Swapping side chains on a nanobody against YybR

The starting design is a nanobody that sits against a mostly helical patch of YybR, a putative HTH-type transcriptional regulator from Anaerolineaceae. It uses all three CDR loops and part of its framework.

Target sequence, possibly a single domain: MTEIVKEERCPVEAVAEIIARKWVSLILRDLANGPQRFGQLEHSIKASPRILSMRLQELESDGLITRQVFAEVPPRTEYTLTDRGQLLIPLIDAMRQVGKDFI

Starting nanobody: QVQLQESGGGLVQAGGSLRLSCAGSGRTSDISSMAWFRQAPGKEREFVSSILLKYGLAVYRDSVKGRFTIARDNAANAVYLQMNSLKPEDTAVYYCAARDDTKAPYYWGQGTQVTVSS

Backbone model:
Amino acid sequence: MTEIVKEERCPVEAVAEIIARKWVSLILRDLANGPQRFGQLEHSIKASPRILSMRLQELESDGLITRQVFAEVPPRTEYTLTDRGQLLIPLIDAMRQVGKDFI
Amino acid sequence: QVQLQESGGGLVQAGGSLRLSCAGSGRTSDISSMAWFRQAPGKEREFVSSILLKYGLAVYRDSVKGRFTIARDNAANAVYLQMNSLKPEDTAVYYCAARDDTKAPYYWGQGTQVTVSS
């Protein structure tokens, strides 16, 4: 009975677990341009609506984005980066820059 | 309970520069980020740039990257937007916005007009 107990989570691992989920980096990329409606994200990202909705719920639960419903007819929902979510944008920008060499 | 006052707008020729300022007053201790939005006539208000006050970390919409720079002055409770290489498309009313942590809606300033003539 030997168990290796880590005292602290690795910071790289913490970020990797967030961005490793499919579509998350693209969602963050789009939200770096400001608040987005579901339809704007759907048009930009080739995820099914169900998967996109699930990822957005996960990001909201993780405190990385907020969802705001505006009372109008029909109701308008916007997604916005939180301060915590904004901390990830330099990483997304770096991915975009180096990614030019992989396309 | 947070008041924001923009200044620095005006008329400028394409290719020119302007520096917008936004001073915050009131209960600013909870404000964690500040941002600039803009609204052209007949269009929705759109995000331009934001800055996390604690880290100085800035985000820009793609169309202004490399031309605009947001900066903070925490001692003055102020943020600035340096706008270079202005284009007629940048013509809009520019609004300063501030928020506390993740859940509060923005506090909004009154806006300052920026007009870029060709």

Residues are numbered sequentially along each chain, not by an antibody scheme. Every structure and binding effect described here is predicted by computation, not measured.

The binder's CDR2 lies along the target helix carrying Q86, L87, I89 and P90, while its S32 and R99 bond to target D83. Its framework covers target N33, G34 and P35, and forms salt bridges from E44 to target R37, D62 to target R96, and K65 to target D93. Each mutant is built on and compared with the template, meaning the best design so far.

What does A104→P do in CDR3, where the alanine has no lasting contact with the target? The swap is predicted to be neutral, and the template stays. The proline rests against target Q68 while binder F37 leaves target P35, so one contact may simply offset the other.

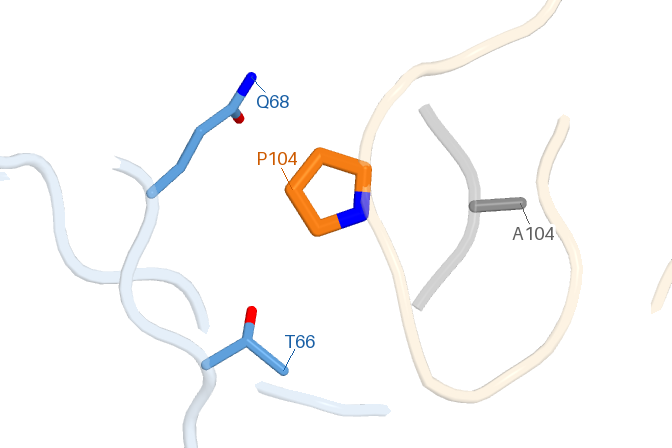
A104→P near target T66 and Q68, with the old binder overlaid on the new pose, the old side chain gray, the new one orange and target residues blue. Throughout, dashed lines are the polar contacts of just the one model drawn; the text goes by what most predictions agree on, which may be fewer bonds.

What if L57→V, K103→A and A104→P come together? In CDR2, L57 lies against target Q86, L87 and P90 and makes a backbone hydrogen bond to Q86, while the two CDR3 residues have no steady partner. This mutant ranks higher and becomes the template. V57 keeps the bond and the contacts with Q86 and P90, A103 meets target T66, and P104 grazes T66 and Q68. Binder F37 again leaves P35. Proline alone was neutral, so the gain probably needs at least one of the other swaps.

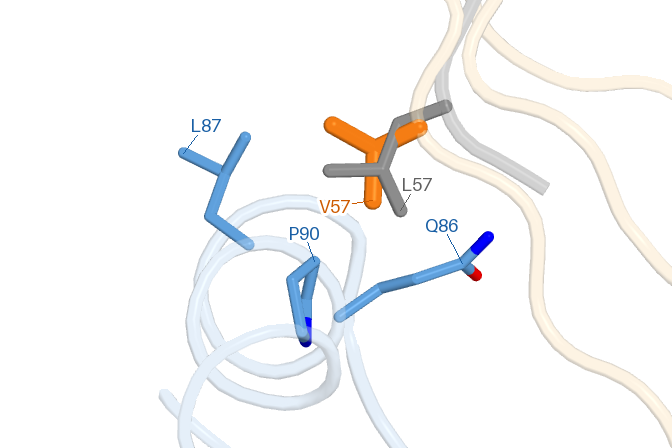
L57→V with target Q86, L87 and P90.

How do S32→T, S33→E and Y55→F fare as a set? In CDR1, S32 hydrogen-bonds to target D83 and S33 brushes it, while Y55 in CDR2 leans on target L87. Predicted binding is far weaker, and no reliable pose emerges. A glutamate near D83 could be repelled, but no single swap can be blamed.

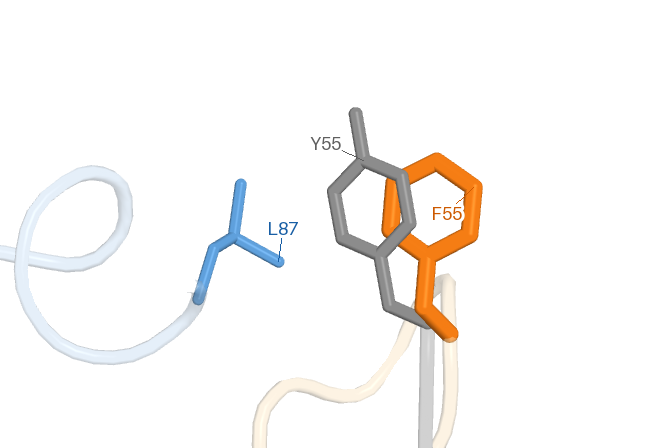
Y55→F near target L87, overlaid on the template's pose.

What about Y55→K alone, replacing the ring that leans on target L87? It is predicted to be beneficial and joins the template. The lysine still lies against L87, presumably through its hydrocarbon stem. Its positive tip may suit a helix that also carries acidic D83, although no new salt bridge appears.

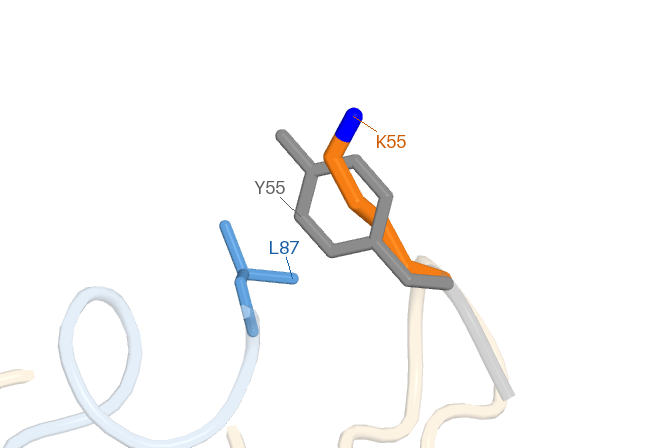
Y55→K beside target L87.

What follows from A58→N, at a CDR2 residue that only skims target Q86? The mutant ranks lower. The asparagine finds no stable partner, and the nanobody shifts. Binder E44 loses its salt bridge to target R37, and F37 takes over from F47 against target N33 and G34, with F47 now hydrogen-bonding to N33 through the backbone. The larger side chain may disturb how CDR2 seats.

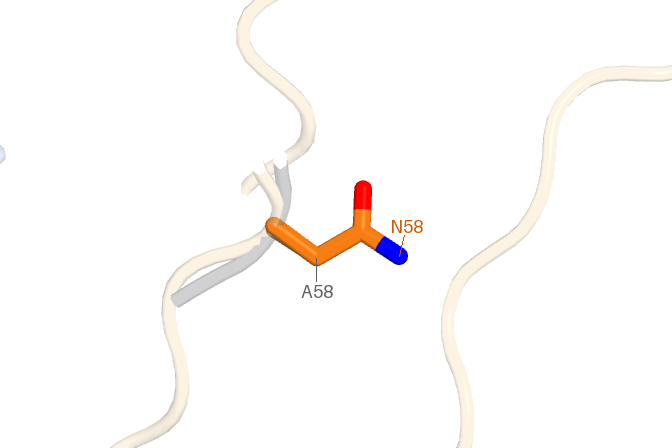
A58→N, with the old binder overlaid on the new pose and no target residue close enough to draw.

What happens with S33→H, where the serine just reaches target D83? The swap is computed to be strongly unfavorable, leaving the binding mode uncertain. There may be too little room here for a ring, or for the glutamate tried earlier.

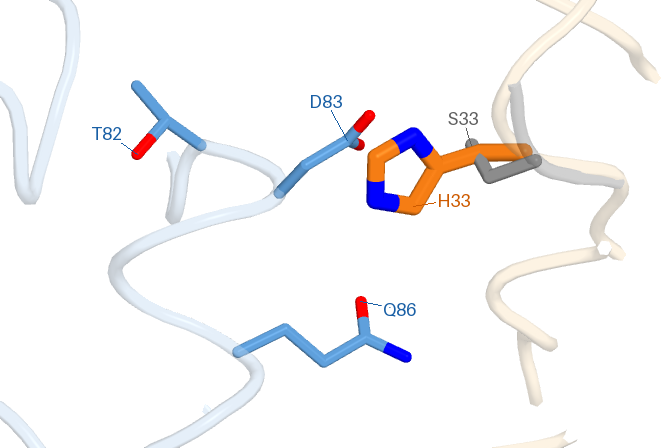
S33→H near target T82, D83 and Q86, overlaid on the template's pose.

How does R99→K play out in CDR3? The arginine forms a salt bridge with target D83 and hydrogen-bonds to the backbone of target L81. Predicted binding is stronger, and the template takes the lysine. K99 keeps the salt bridge but drops the backbone bond. Contacts alone do not explain the gain, though the slimmer cation may fit more easily.

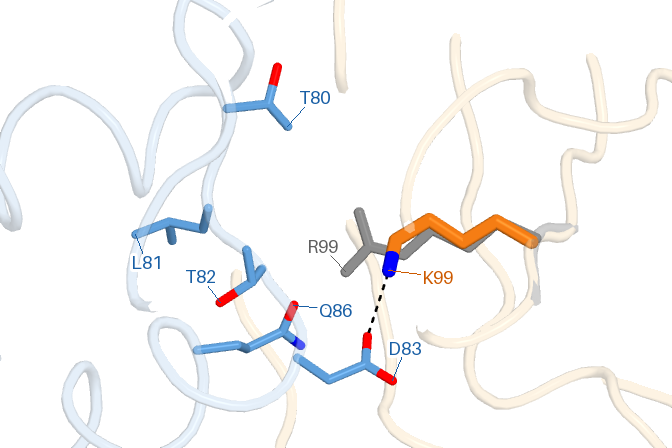
R99→K with target T80, L81, T82, D83 and Q86.

What comes of K55→E, reversing the charge of the residue against target L87? It is predicted to be highly deleterious. The glutamate still touches L87, but binder D101 now sits close to the like-charged target D83, and P104 leaves target Q68. With lysine ahead of tyrosine and glutamate far behind lysine, charge seems to matter at this position.

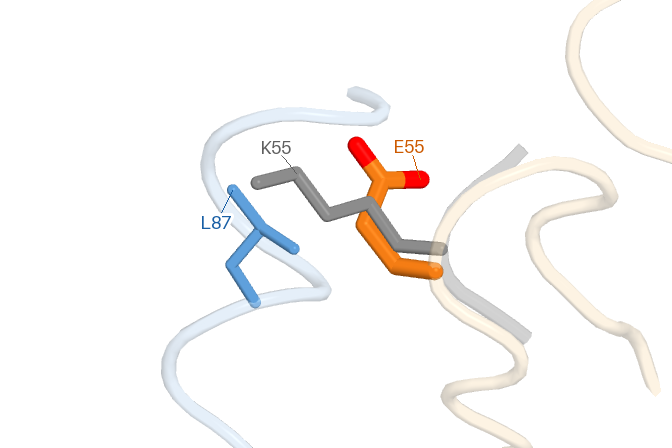
K55→E beside target L87.

What is the effect of S50→D, at the CDR2 serine that hydrogen-bonds to target Q86? The mutant ranks far lower, and its placement on the target is unresolved. Aspartate can accept hydrogen bonds, but it is larger, charged and costly to bury, so it probably cannot stand in for a small hydroxyl.

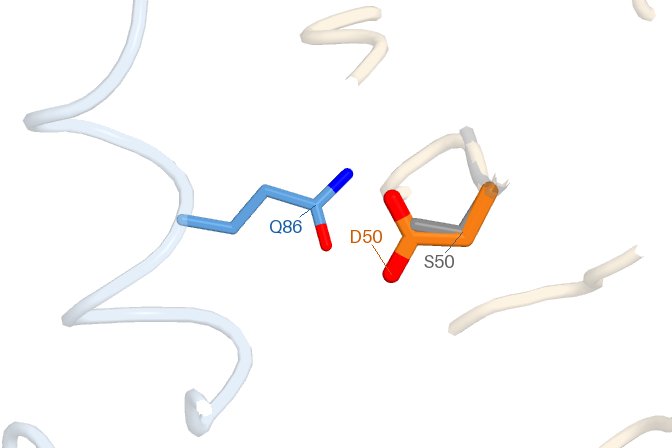
S50→D near target Q86, overlaid on the template's pose.

And L52→F, where the CDR2 leucine nestles against target D83, Q86 and L87? Predicted binding is much weaker, with no trustworthy pose. Phenylalanine is also hydrophobic, so its size and flat shape are the likely trouble.

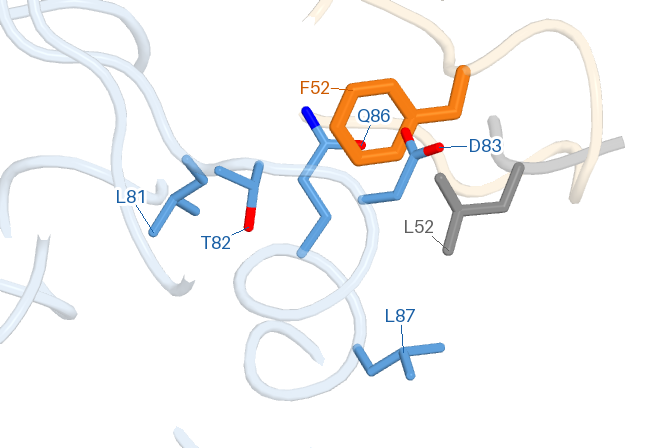
L52→F with target L81, T82, D83, Q86 and L87.

What does D101→H change, given that this CDR3 aspartate lightly touches target D83? The mutant ranks about level with the template and is not kept. The histidine touches D83 just as lightly, and binder P104 loses target Q68. Removing an acid this peripheral apparently gains little.

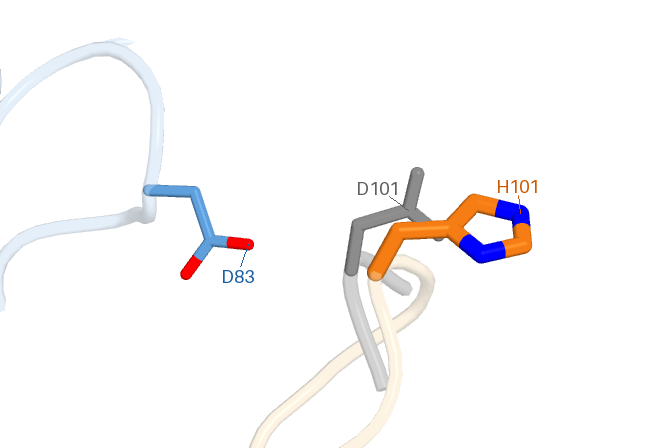
D101→H near target D83.

How about L52→E, at the leucine lying on target D83, Q86 and L87? This is computed to be very unfavorable, and the complex has no dependable arrangement. The swap puts a negative charge beside D83 and removes a nonpolar partner for L87. Together with the phenylalanine result, it suggests that both shape and hydrophobicity count here.

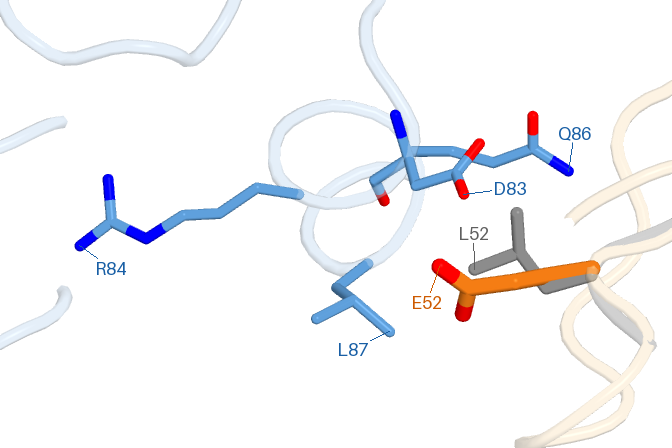
L52→E near target D83, R84, Q86 and L87, overlaid on the template's pose.

What results from S32→V, at the serine hydrogen-bonded to target D83? The swap is predicted to be deleterious. Valine has no hydroxyl and makes only glancing contact with D83, so the missing bond is the likely cost.

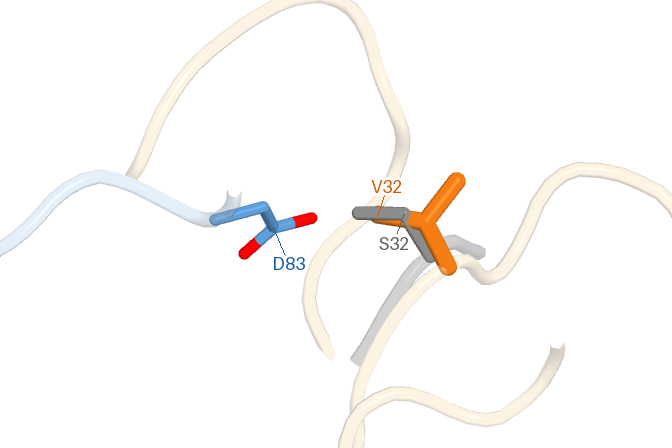
S32→V beside target D83.

Where does K99→Y lead, replacing the lysine paired with target D83? The mutant ranks much lower and yields no convincing pose. Unlike lysine or arginine, tyrosine cannot form the salt bridge, and its ring may also crowd the site.

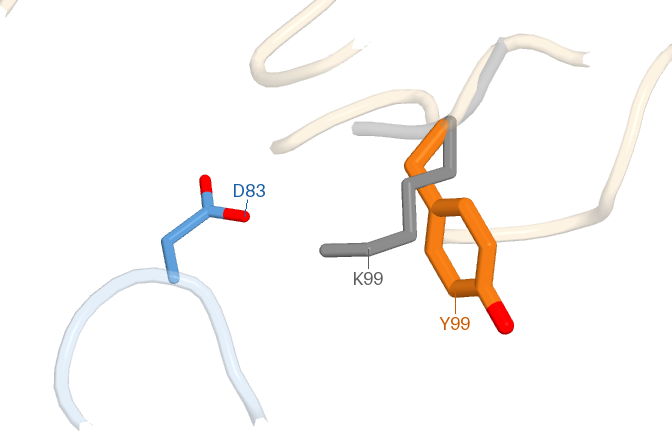
K99→Y near target D83, overlaid on the template's pose.

What does S50→I do in place of the serine bonded to target Q86? Predicted binding is far weaker. Isoleucine presses on Q86 without a hydrogen bond, and the nanobody moves. Binder S33 gains a hydrogen bond to target D83, but E44 parts from target R37, and F37 replaces F47 on target N33 and G34. As with aspartate, the position seems to need something small, polar and uncharged.

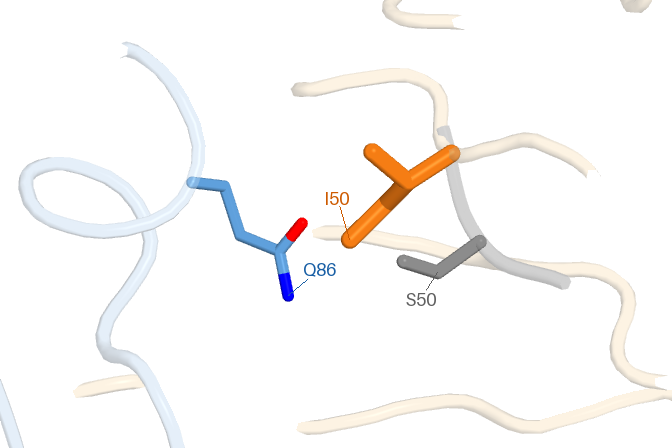
S50→I beside target Q86.

What about V59→Y, where the valine fits among target A32, Q86 and I89? It is predicted to be severely deleterious, and no pose can be assigned with confidence. The valine spans two target helices, in a space that is probably too tight for tyrosine.

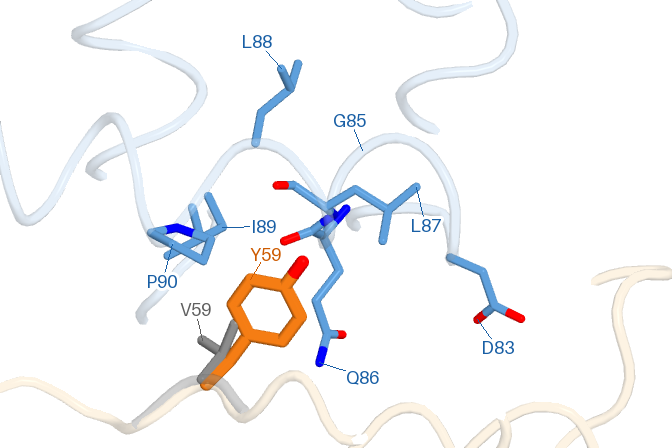
V59→Y near target Q86, I89 and P90, overlaid on the template's pose.

How do K99→R, D101→S and P104→A behave together in CDR3? K99 pairs with target D83, D101 grazes it, and P104 rests on target Q68. The mutant ranks far lower, with its pose in doubt. Returning to arginine undoes an earlier gain and may contribute, but the three effects cannot be separated.

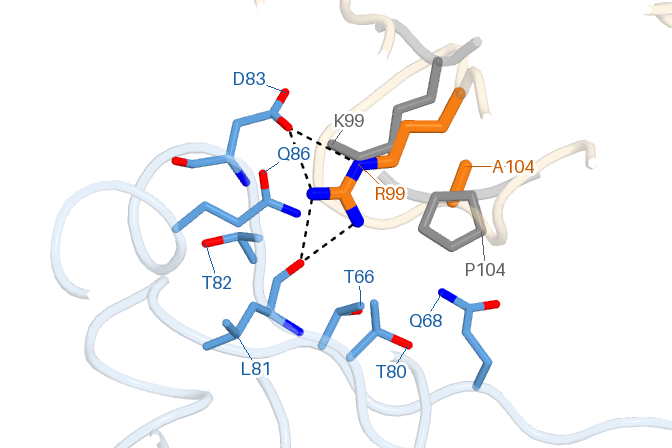
K99→R and P104→A with target residues including T66, Q68 and D83.

What happens with I51→V, at a CDR2 residue in faint contact with target Q86? The swap is predicted to be neutral, and the template keeps isoleucine. Valine makes the same faint contact, so the missing carbon probably does little at the interface.

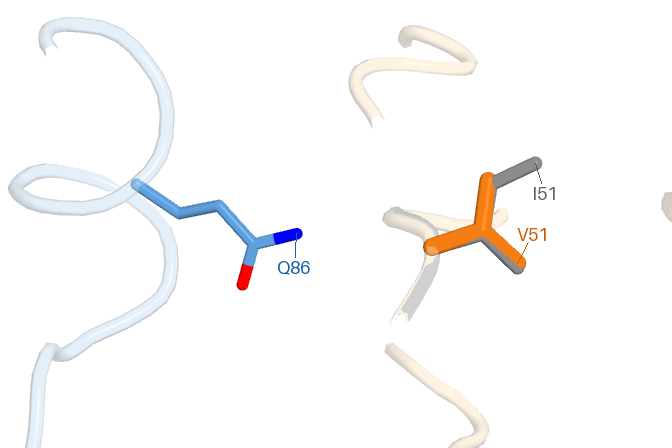
I51→V near target Q86.

The best design overall carries Y55→K, L57→V, R99→K, K103→A and A104→P. It ranks far higher than the start, and its interface is predicted with confidence.

Final nanobody: QVQLQESGGGLVQAGGSLRLSCAGSGRTSDISSMAWFRQAPGKEREFVSSILLKKGVAVYRDSVKGRFTIARDNAANAVYLQMNSLKPEDTAVYYCAAKDDTAPPYYWGQGTQVTVSS

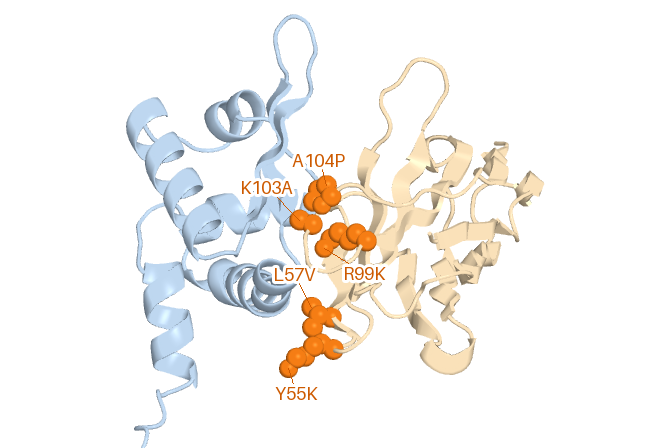
The final complex, with the target pale blue, the binder pale orange and side chains that differ from the start as orange spheres.

What, then, does this target want from a binder? The predictions favor a close fit along its helix from D83 to P90. Target D83 is best met by a hydroxyl at binder position 32 and a positive charge at 99, with lysine preferred to arginine. Target Q86 takes hydrogen bonds from a small serine at 50 and from the backbone at 57. Modest aliphatic side chains at 52, 57 and 59 cover the helix, and lysine is the preferred residue of those tried at 55, against target L87.

The favored pose also keeps the framework contacts, which were not tested by swaps: binder F47 on target N33 and G34, D62 with target N33 and R96, E44 with target R37, and K65 with target D93. Binder positions 51 and 101 tolerate the single swaps tried. The predictions argue against acids at binder positions 50, 52 and 55, rings at 33, 52, 59 and 99, and larger replacements for S50 or A58.